Reading a nanobody interface on a DUF669 domain-containing protein

The surface this nanobody covers is a stretch of beta strands and neighbouring loops on a DUF669 domain-containing protein. Acidic and basic side chains crowd it, with a few hydrophobic ones among them. Every structure and every change in binding described here comes from computation, and none has been measured.

Target sequence: MATVSLKEITESSGRPYLPNGTYTLRIVEAERKVSSKGNDMVAVVAEVVEPTEVNGPNGFVEVGGVQVRDYPLIPSRSLKEYHKIFDLPEEFELEDYDEIADGIKGKAFKAVLYTKSEARMDEITGDPMIDPISNQPLATYRYNVERRLEAAPDHDLG

Starting nanobody: QVQLQESGGGLVQAGDSLRLSCTTSGSTININAYGWFRQAPGEEREFGASIDDDGYTHYADSVKGRFTISRDNAKNTVYLQMNSLKAEDTAVYYCAAKEYPTDDDEPGPAYWGQGTQVTVSS

Computed backbone of the complex, before any changes:
Amino acid sequence: MATVSLKEITESSGRPYLPNGTYTLRIVEAERKVSSKGNDMVAVVAEVVEPTEVNGPNGFVEVGGVQVRDYPLIPSRSLKEYHKIFDLPEEFELEDYDEIADGIKGKAFKAVLYTKSEARMDEITGDPMIDPISNQPLATYRYNVERRLEAAPDHDLG
Amino acid sequence: QVQLQESGGGLVQAGDSLRLSCTTSGSTININAYGWFRQAPGEEREFGASIDDDGYTHYADSVKGRFTISRDNAKNTVYLQMNSLKAEDTAVYYCAAKEYPTDDDEPGPAYWGQGTQVTVSS
Repeated sequence: MATVSLKEITESSGRPYLPNGTYTLRIVEAERKVSSKGNDMVAVVAEVVEPTEVNGPNGFVEVGGVQVRDYPLIPSRSLKEYHKIFDLPEEFELEDYDEIADGIKGKAFKAVLYTKSEARMDEITGDPMIDPISNQPLATYRYNVERRLEAAPDHDLG
Repeated sequence: QVQLQESGGGLVQAGDSLRLSCTTSGSTININAYGWFRQAPGEEREFGASIDDDGYTHYADSVKGRFTISRDNAKNTVYLQMNSLKAEDTAVYYCAAKEYPTDDDEPGPAYWGQGTQVTVSS
């Protein structure tokens, strides 16, 4: 292939582009946190279980195991979706949430993902990151969980 | 609560190398970047180096080519390898960490270590 894709060069952040759509994710870490701004939230790290490959401009790209992160606030619509699909309590004391979060580790669910291509900014300084070869801004992908649709049946026995 | 602890500072000669370590205690699930800053007496704290969770690094012009930031996720440790040290590198070095945003937040560290002194004699 003699063609050079700008997506392939300028948007490579070490992670593939995930086409918008529905994926099966498995939660690998889940933890109640208080953000640095004092907001209660749940940190969710999930990995793509299905599909394991997607069609890209240059053939299939492996996406199995790609990590997708989600940080629903407590409370939020996003958190309510997790509670609905995993049949978690509708009311709870915040101090009990550590156990609730721990209880969703390993569970799988179907999610609608949306991938946004963004200019990569240094998270520490806020400065734009520039590719020294192309002298163009680096790009990255941000995977967003738009919806949490349903538990995956073969993973949800709780 | 994330806590950062620097180590490895000390007194060295110009031209020497030194490696700083920053160990994180507590869960790092919500941390998306680490950085090293430094502050000389009477000056503002200045950026030195950063590394994000994708492995991308960024350096201030004054240290580029001489300093290397790296991380060992298994040890929850971030390193700053400082080579070809100069007198102007004398400063207190601070480790910093940034959280993943829940909404679009401005960049900037959420957590800071207490600092470790690096002194480079001529």

Residues are numbered sequentially along each chain, not by an antibody scheme. At the start, the binder's CDR1 lies against the strands around target E31, CDR2 faces target R120 and D122, and CDR3 reaches target S36, R69 and E123. Each step makes replacements in the running best, initially the starting nanobody, and is compared with it.

Q: In CDR3, K98 rests against target E123, and Y111 grazes target V34 and S36. What happens with K98→Y and Y111→L?

A: The variant is expected to be a weaker binder and is dropped. It has no reliably modelled position on the target. Removing a positive charge beside a glutamate may hurt, but the two replacements cannot be judged separately.

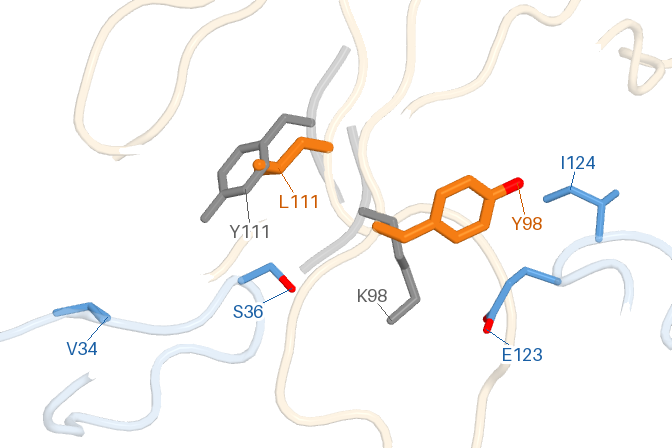
K98→Y and Y111→L near target V34, S36, E123 and I124, with old side chains gray, new ones orange and target residues blue. Here and below, any dashes link polar atoms that lie close in one sampled model; the description keeps to bonds found in a majority of the models.

Q: Y56 in CDR2 lies against target S13, R120, M129 and L138 and hydrogen-bonds to the backbone of target S12. T102 in CDR3 brushes target M41 and Y71. How do Y56→G and T102→D fare?

A: Predicted binding is about the same, so the running best stays. G56 hardly reaches the target, D102 sits near the like charge of target E123, and binder D54 loses its salt bridge to target R120. Binder P101 gains contact with target M41, but the contacts do not explain why the losses cost so little.

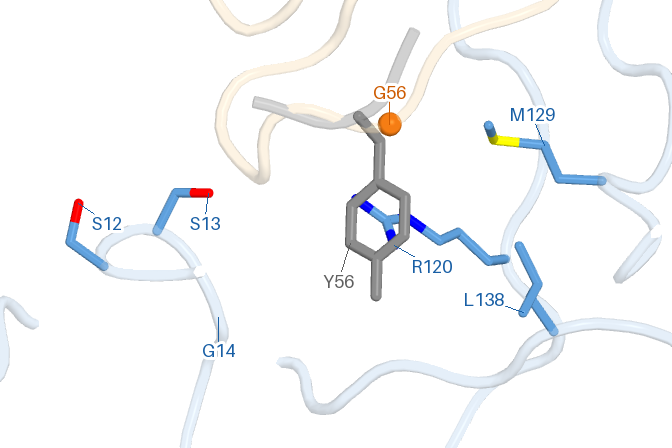
Y56→G beside target S12, S13, R120, M129 and L138.

Q: Y100 in CDR3 lies against target R69 and Y71 and hydrogen-bonds to that arginine, while D105 has no lasting contact. What do Y100→I and D105→Y bring?

A: A much weaker binder is expected, and the pair is discarded. No dependable pose emerges. Isoleucine offers neither a ring nor a hydroxyl to the arginine, which is a plausible cost, though D105→Y may contribute.

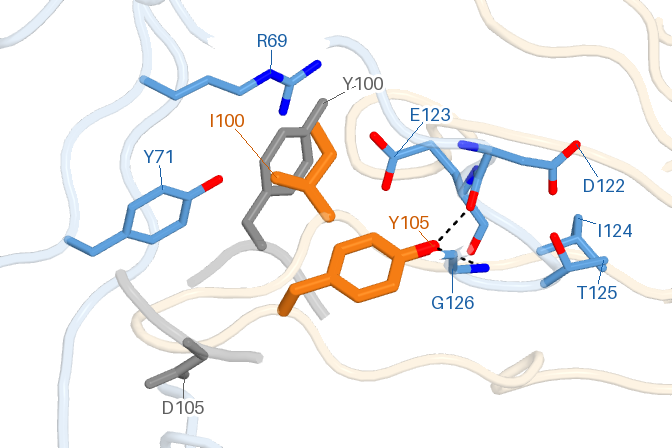
Y100→I and D105→Y with target R69, Y71 and the D122 to G126 loop.

Q: N32 in CDR1 touches and hydrogen-bonds to target E123, and E106 in CDR3 has no steady partner. Where do N32→Q and E106→D lead?

A: This design is expected to be a stronger binder and becomes the running best. Q32 still touches target E123, without the hydrogen bond, and D106 finds no partner. Elsewhere, binder E99 gains a salt bridge to target K33 and binder D104 a backbone hydrogen bond to target K37, while CDR1 gives up some contacts. The benefit may be indirect, through a resettling of CDR3.

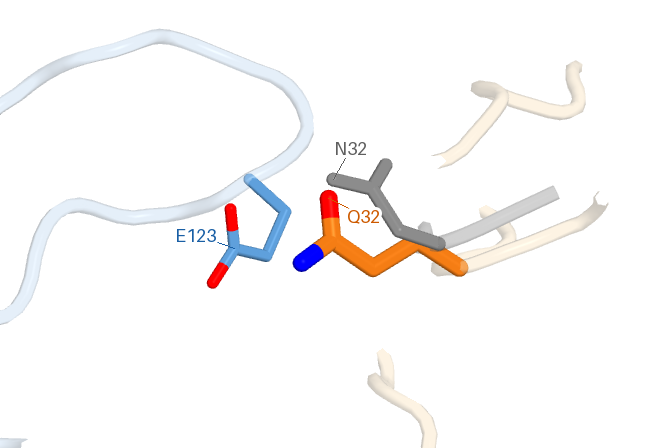
N32→Q beside target E123.

Q: G35 in CDR1 just reaches target I124, Y56 covers target R120, M129 and L138, and Y100 bonds to target R69. What comes of G35→L, Y56→R and Y100→E together?

A: The result is expected to be a far weaker binder and is set aside. Its placement is uncertain. Leucine may crowd the space near target I124, arginine may be repelled by target R120, and glutamate lacks the tyrosine's ring, so there are several possible causes.

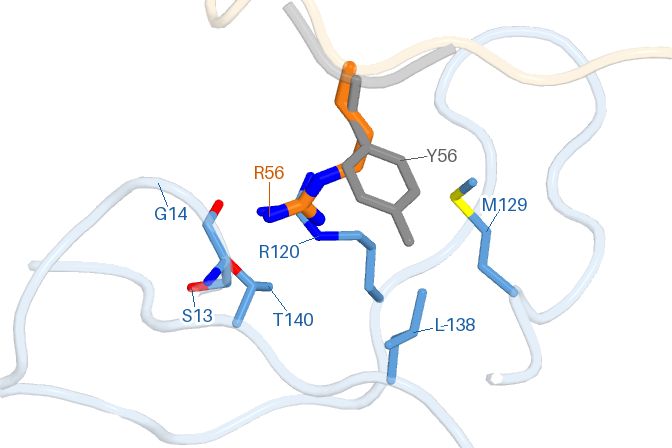
Y56→R near target R120, M129 and L138, with the variant laid onto the earlier design's pose.

Q: Within CDR3, E99 forms a salt bridge with target K33, T102 sits on target M41 and Y71, and P109 touches target I124. What follows from E99→Q, T102→I and P109→F?

A: The expectation is a much weaker binder, so none is kept. The model cannot place it with confidence. Glutamine cannot form the salt bridge, and losing proline may loosen the loop, but neither effect is tested alone.

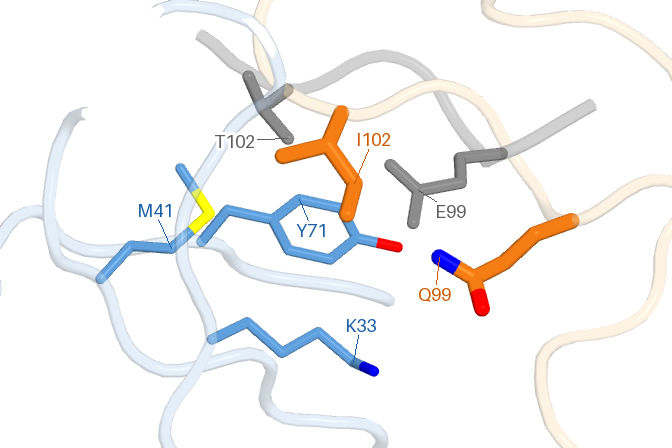
T102→I and E99→Q with target K33, M41 and Y71.

Q: In CDR2, D54 forms salt bridges with target R15 and R120, and Y56 rests on target R120, M129 and L138. What about D54→Q with Y56→I?

A: The variant is expected to bind about as well, and the running best stands. The nanobody shifts, with Q54 against target R15 and I56 against target S13 and R120. Binder I29 regains target K33 and A43 as CDR3 loses contacts, so gains and losses may cancel.

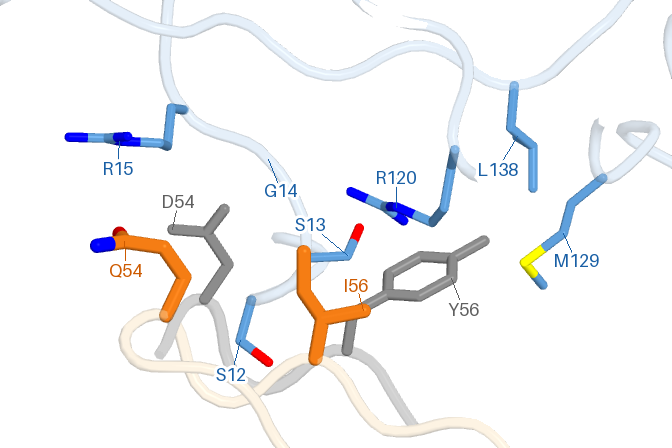
Y56→I and D54→Q among target S13, R15, R120, M129 and L138.

Q: N30 in CDR1 hydrogen-bonds to target E31 and touches target K33. S50 in CDR2 hydrogen-bonds to target D122 and touches target I124. How does the site take N30→H and S50→Y?

A: With these it is expected to be a far weaker binder, and they are rejected. There is no trustworthy pose to inspect. Both put rings where small polar side chains sat close to the target, so crowding is a reasonable guess.

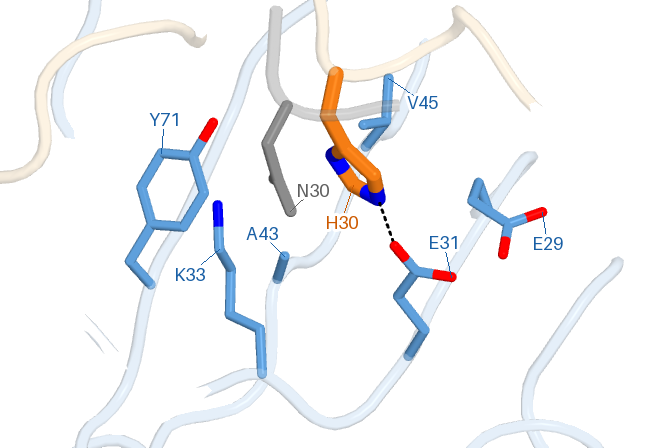
N30→H near target E29, E31, K33 and Y71.

Q: D54 pairs with target R15 and R120, and T102 lies on target M41 and Y71. What is the effect of D54→F and T102→P?

A: Little change in binding is predicted, and neither is carried forward. In a shifted pose, F54 leans on target R15, P102 only skims target R142, and binder D53 trades its salt bridge with target R15 for one with target R69. As with glutamine, an uncharged residue at 54 seems tolerable, perhaps because neighbouring aspartates still face the arginines.

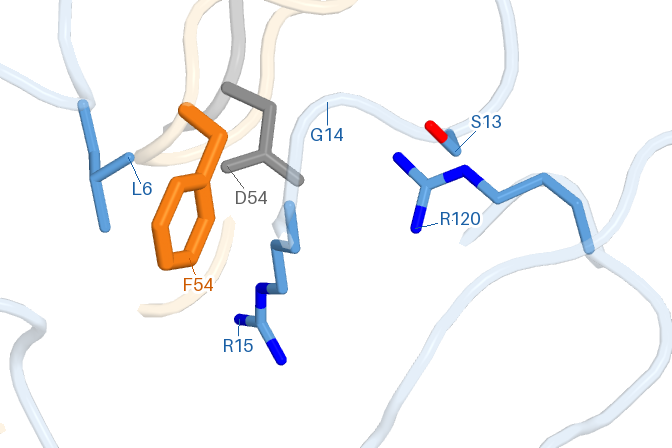
D54→F beside target S13, R15 and R120.

Q: E99 holds its salt bridge to target K33, while D106 has no lasting contact. What do we get from E99→D and D106→E, which restores the starting residue at 106?

A: We get what is expected to be a stronger binder, and it takes over as the running best. D99 keeps the salt bridge, and E106 makes a backbone hydrogen bond to target S36. Binder Y56 and H58 recover hydrogen bonds to target S12 and D122, and binder D52 no longer sits by the like charge of target E123. Adjusting the length of the acids may seat the whole nanobody better, though neither replacement can claim the credit.

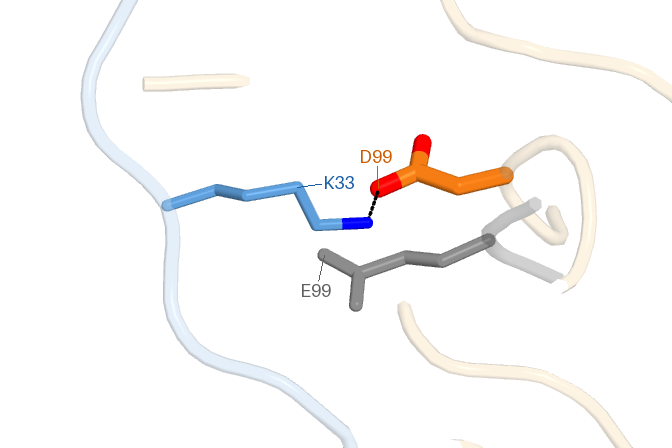
E99→D beside target K33.

Q: D105 in CDR3 now touches target S35 and S36 and hydrogen-bonds to the latter, and P109 rests on target I124. What do D105→E and P109→G do?

A: They give what is expected to be a much weaker binder, and both are dropped. The pose becomes unreliable. Glycine removes proline's hydrophobic contact and its backbone restraint, and the longer acid may fit the serines poorly.

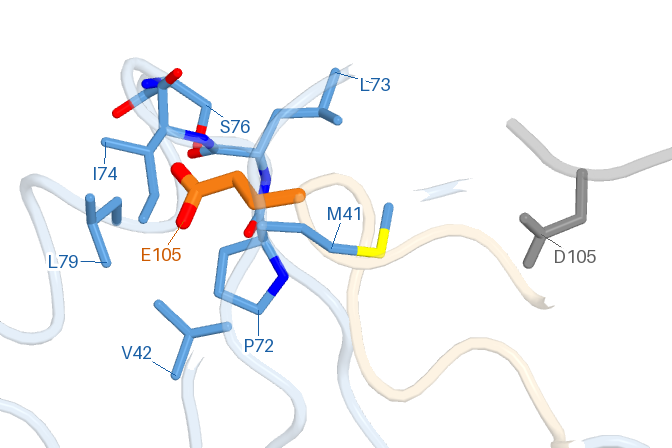
D105→E with target M41, V42, P72, L73 and I74, the variant laid onto the earlier design's pose.

Q: S50 bonds to target D122 and touches target I124, while Y100 lies along target R69. How do S50→Y and Y100→W turn out?

A: A weaker binder is expected, leaving the running best in place. W100 spreads over target R15, R69 and Y71, but Y50 meets target E123 instead of the serine's partners. Binder Q32 and A33 lose their hold on target E123 and I124. Both variants with Y50 lose ground, suggesting that its bulk disturbs the fit against this loop, although it never appears alone.

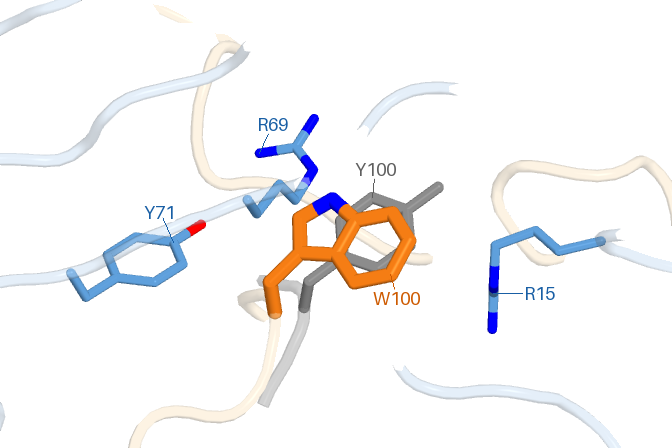
Y100→W with target R15, R69 and Y71.

Q: D54 touches target R120 and forms a salt bridge with it, and P109 sits against target I124. What happens with D54→E and P109→H?

A: This variant is expected to be a weaker binder and is not kept. E54 bridges to target R15 and R120 and bonds to the backbone of target G14, while H109 leaves target I124 and merely grazes target S36. Since the acid gains contacts, the lost proline is the likelier cause, in keeping with the other variants at 109.

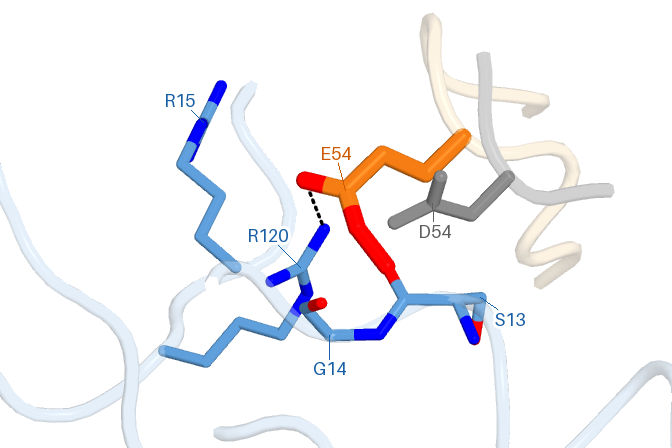
D54→E among target S13, G14, R15 and R120.

Q: H58 in CDR2 hydrogen-bonds to target D122. In CDR3, T102 lies on target M41 and Y71, and A110 has no steady contact. What results from H58→R, T102→P and A110→M?

A: The design is expected to be a stronger binder and is the new running best. R58 forms salt bridges with target D122 and D127 and a hydrogen bond to target T125. P102 keeps the threonine's partners, and M110 reaches target I124. The pose shifts, and CDR1 exchanges hydrogen bonds from I29 and N30 for new ones from S27 and T28. A positive charge and an added hydrophobic side chain plausibly suit this acidic loop with its isoleucine, but the gain belongs to all three replacements together.

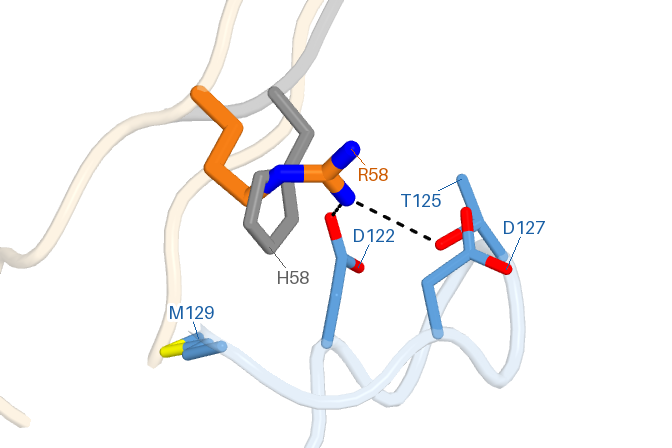
H58→R with target D122, T125, D127 and M129.

Q: S27 in CDR1 hydrogen-bonds to target E31 and K33, Y56 covers target R120, M129 and L138, and P101 in CDR3 makes a backbone hydrogen bond to target R142. Where do S27→V, Y56→F and P101→V leave us?

A: They leave us with what is expected to be a weaker binder, so the running best holds. In a shifted pose, V27 scarcely meets target E31, F56 keeps target M129 and L138 but not R120, and V101 lies on target S35 and M41. Binder T28, K98 and Y100 also lose hydrogen bonds. Lost polar contacts may be responsible, more plausibly at 27 than at 56, where earlier variants manage without tyrosine.

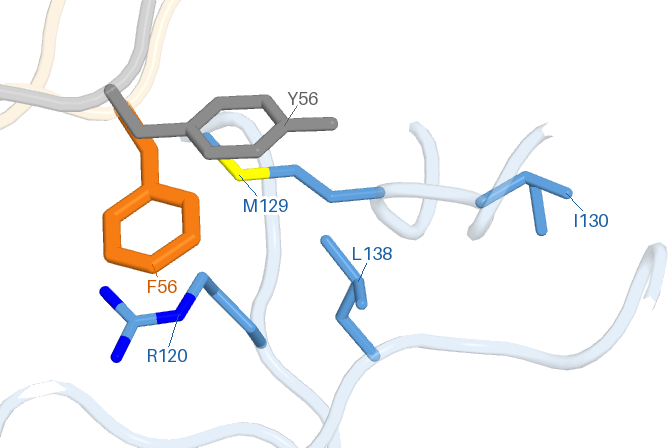
Y56→F with target R120, M129, I130 and L138.

The best design overall carries N32→Q, H58→R, E99→D, T102→P and A110→M. It is expected to be a much stronger binder than the start, with moderate confidence in its modelled interface.

Final nanobody: QVQLQESGGGLVQAGDSLRLSCTTSGSTINIQAYGWFRQAPGEEREFGASIDDDGYTRYADSVKGRFTISRDNAKNTVYLQMNSLKAEDTAVYYCAAKDYPPDDDEPGPMYWGQGTQVTVSS

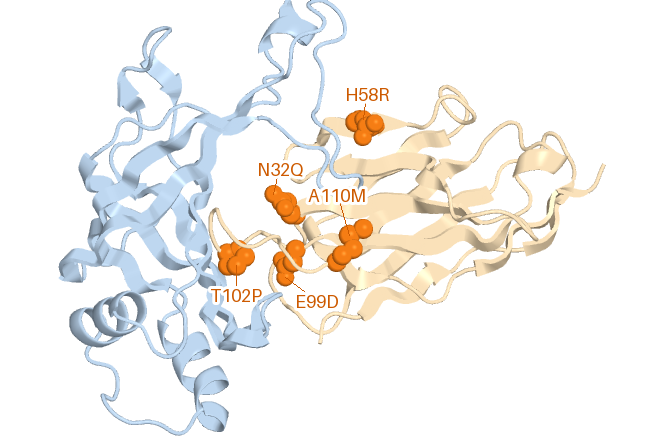
The whole final complex, with the target pale blue, the binder pale orange and side chains that differ from the start as orange spheres.

What does this target want from a binder? The predictions favor a close fit around the target loop from D122 to D127. That means positive side chains at binder 58 and 98 for its acids, a small hydrogen-bonding residue at 50, and hydrophobic cover for target I124 from binder A33, F37 and M110. They also favor an acid at binder 99 for target K33, tyrosine at 100 for target R69, and hydroxyls at 27 and 28 for target E29, E31 and K33. The CDR2 aspartates complement target R15 and R120, though binder 54 and 56 appear fairly forgiving.

The predictions count against variants that put rings at binder 30 or 50, remove the charge at 98 or 99, or replace Y100 or P109. Because every step combines replacements, these preferences are inferences about individual positions and remain to be tested.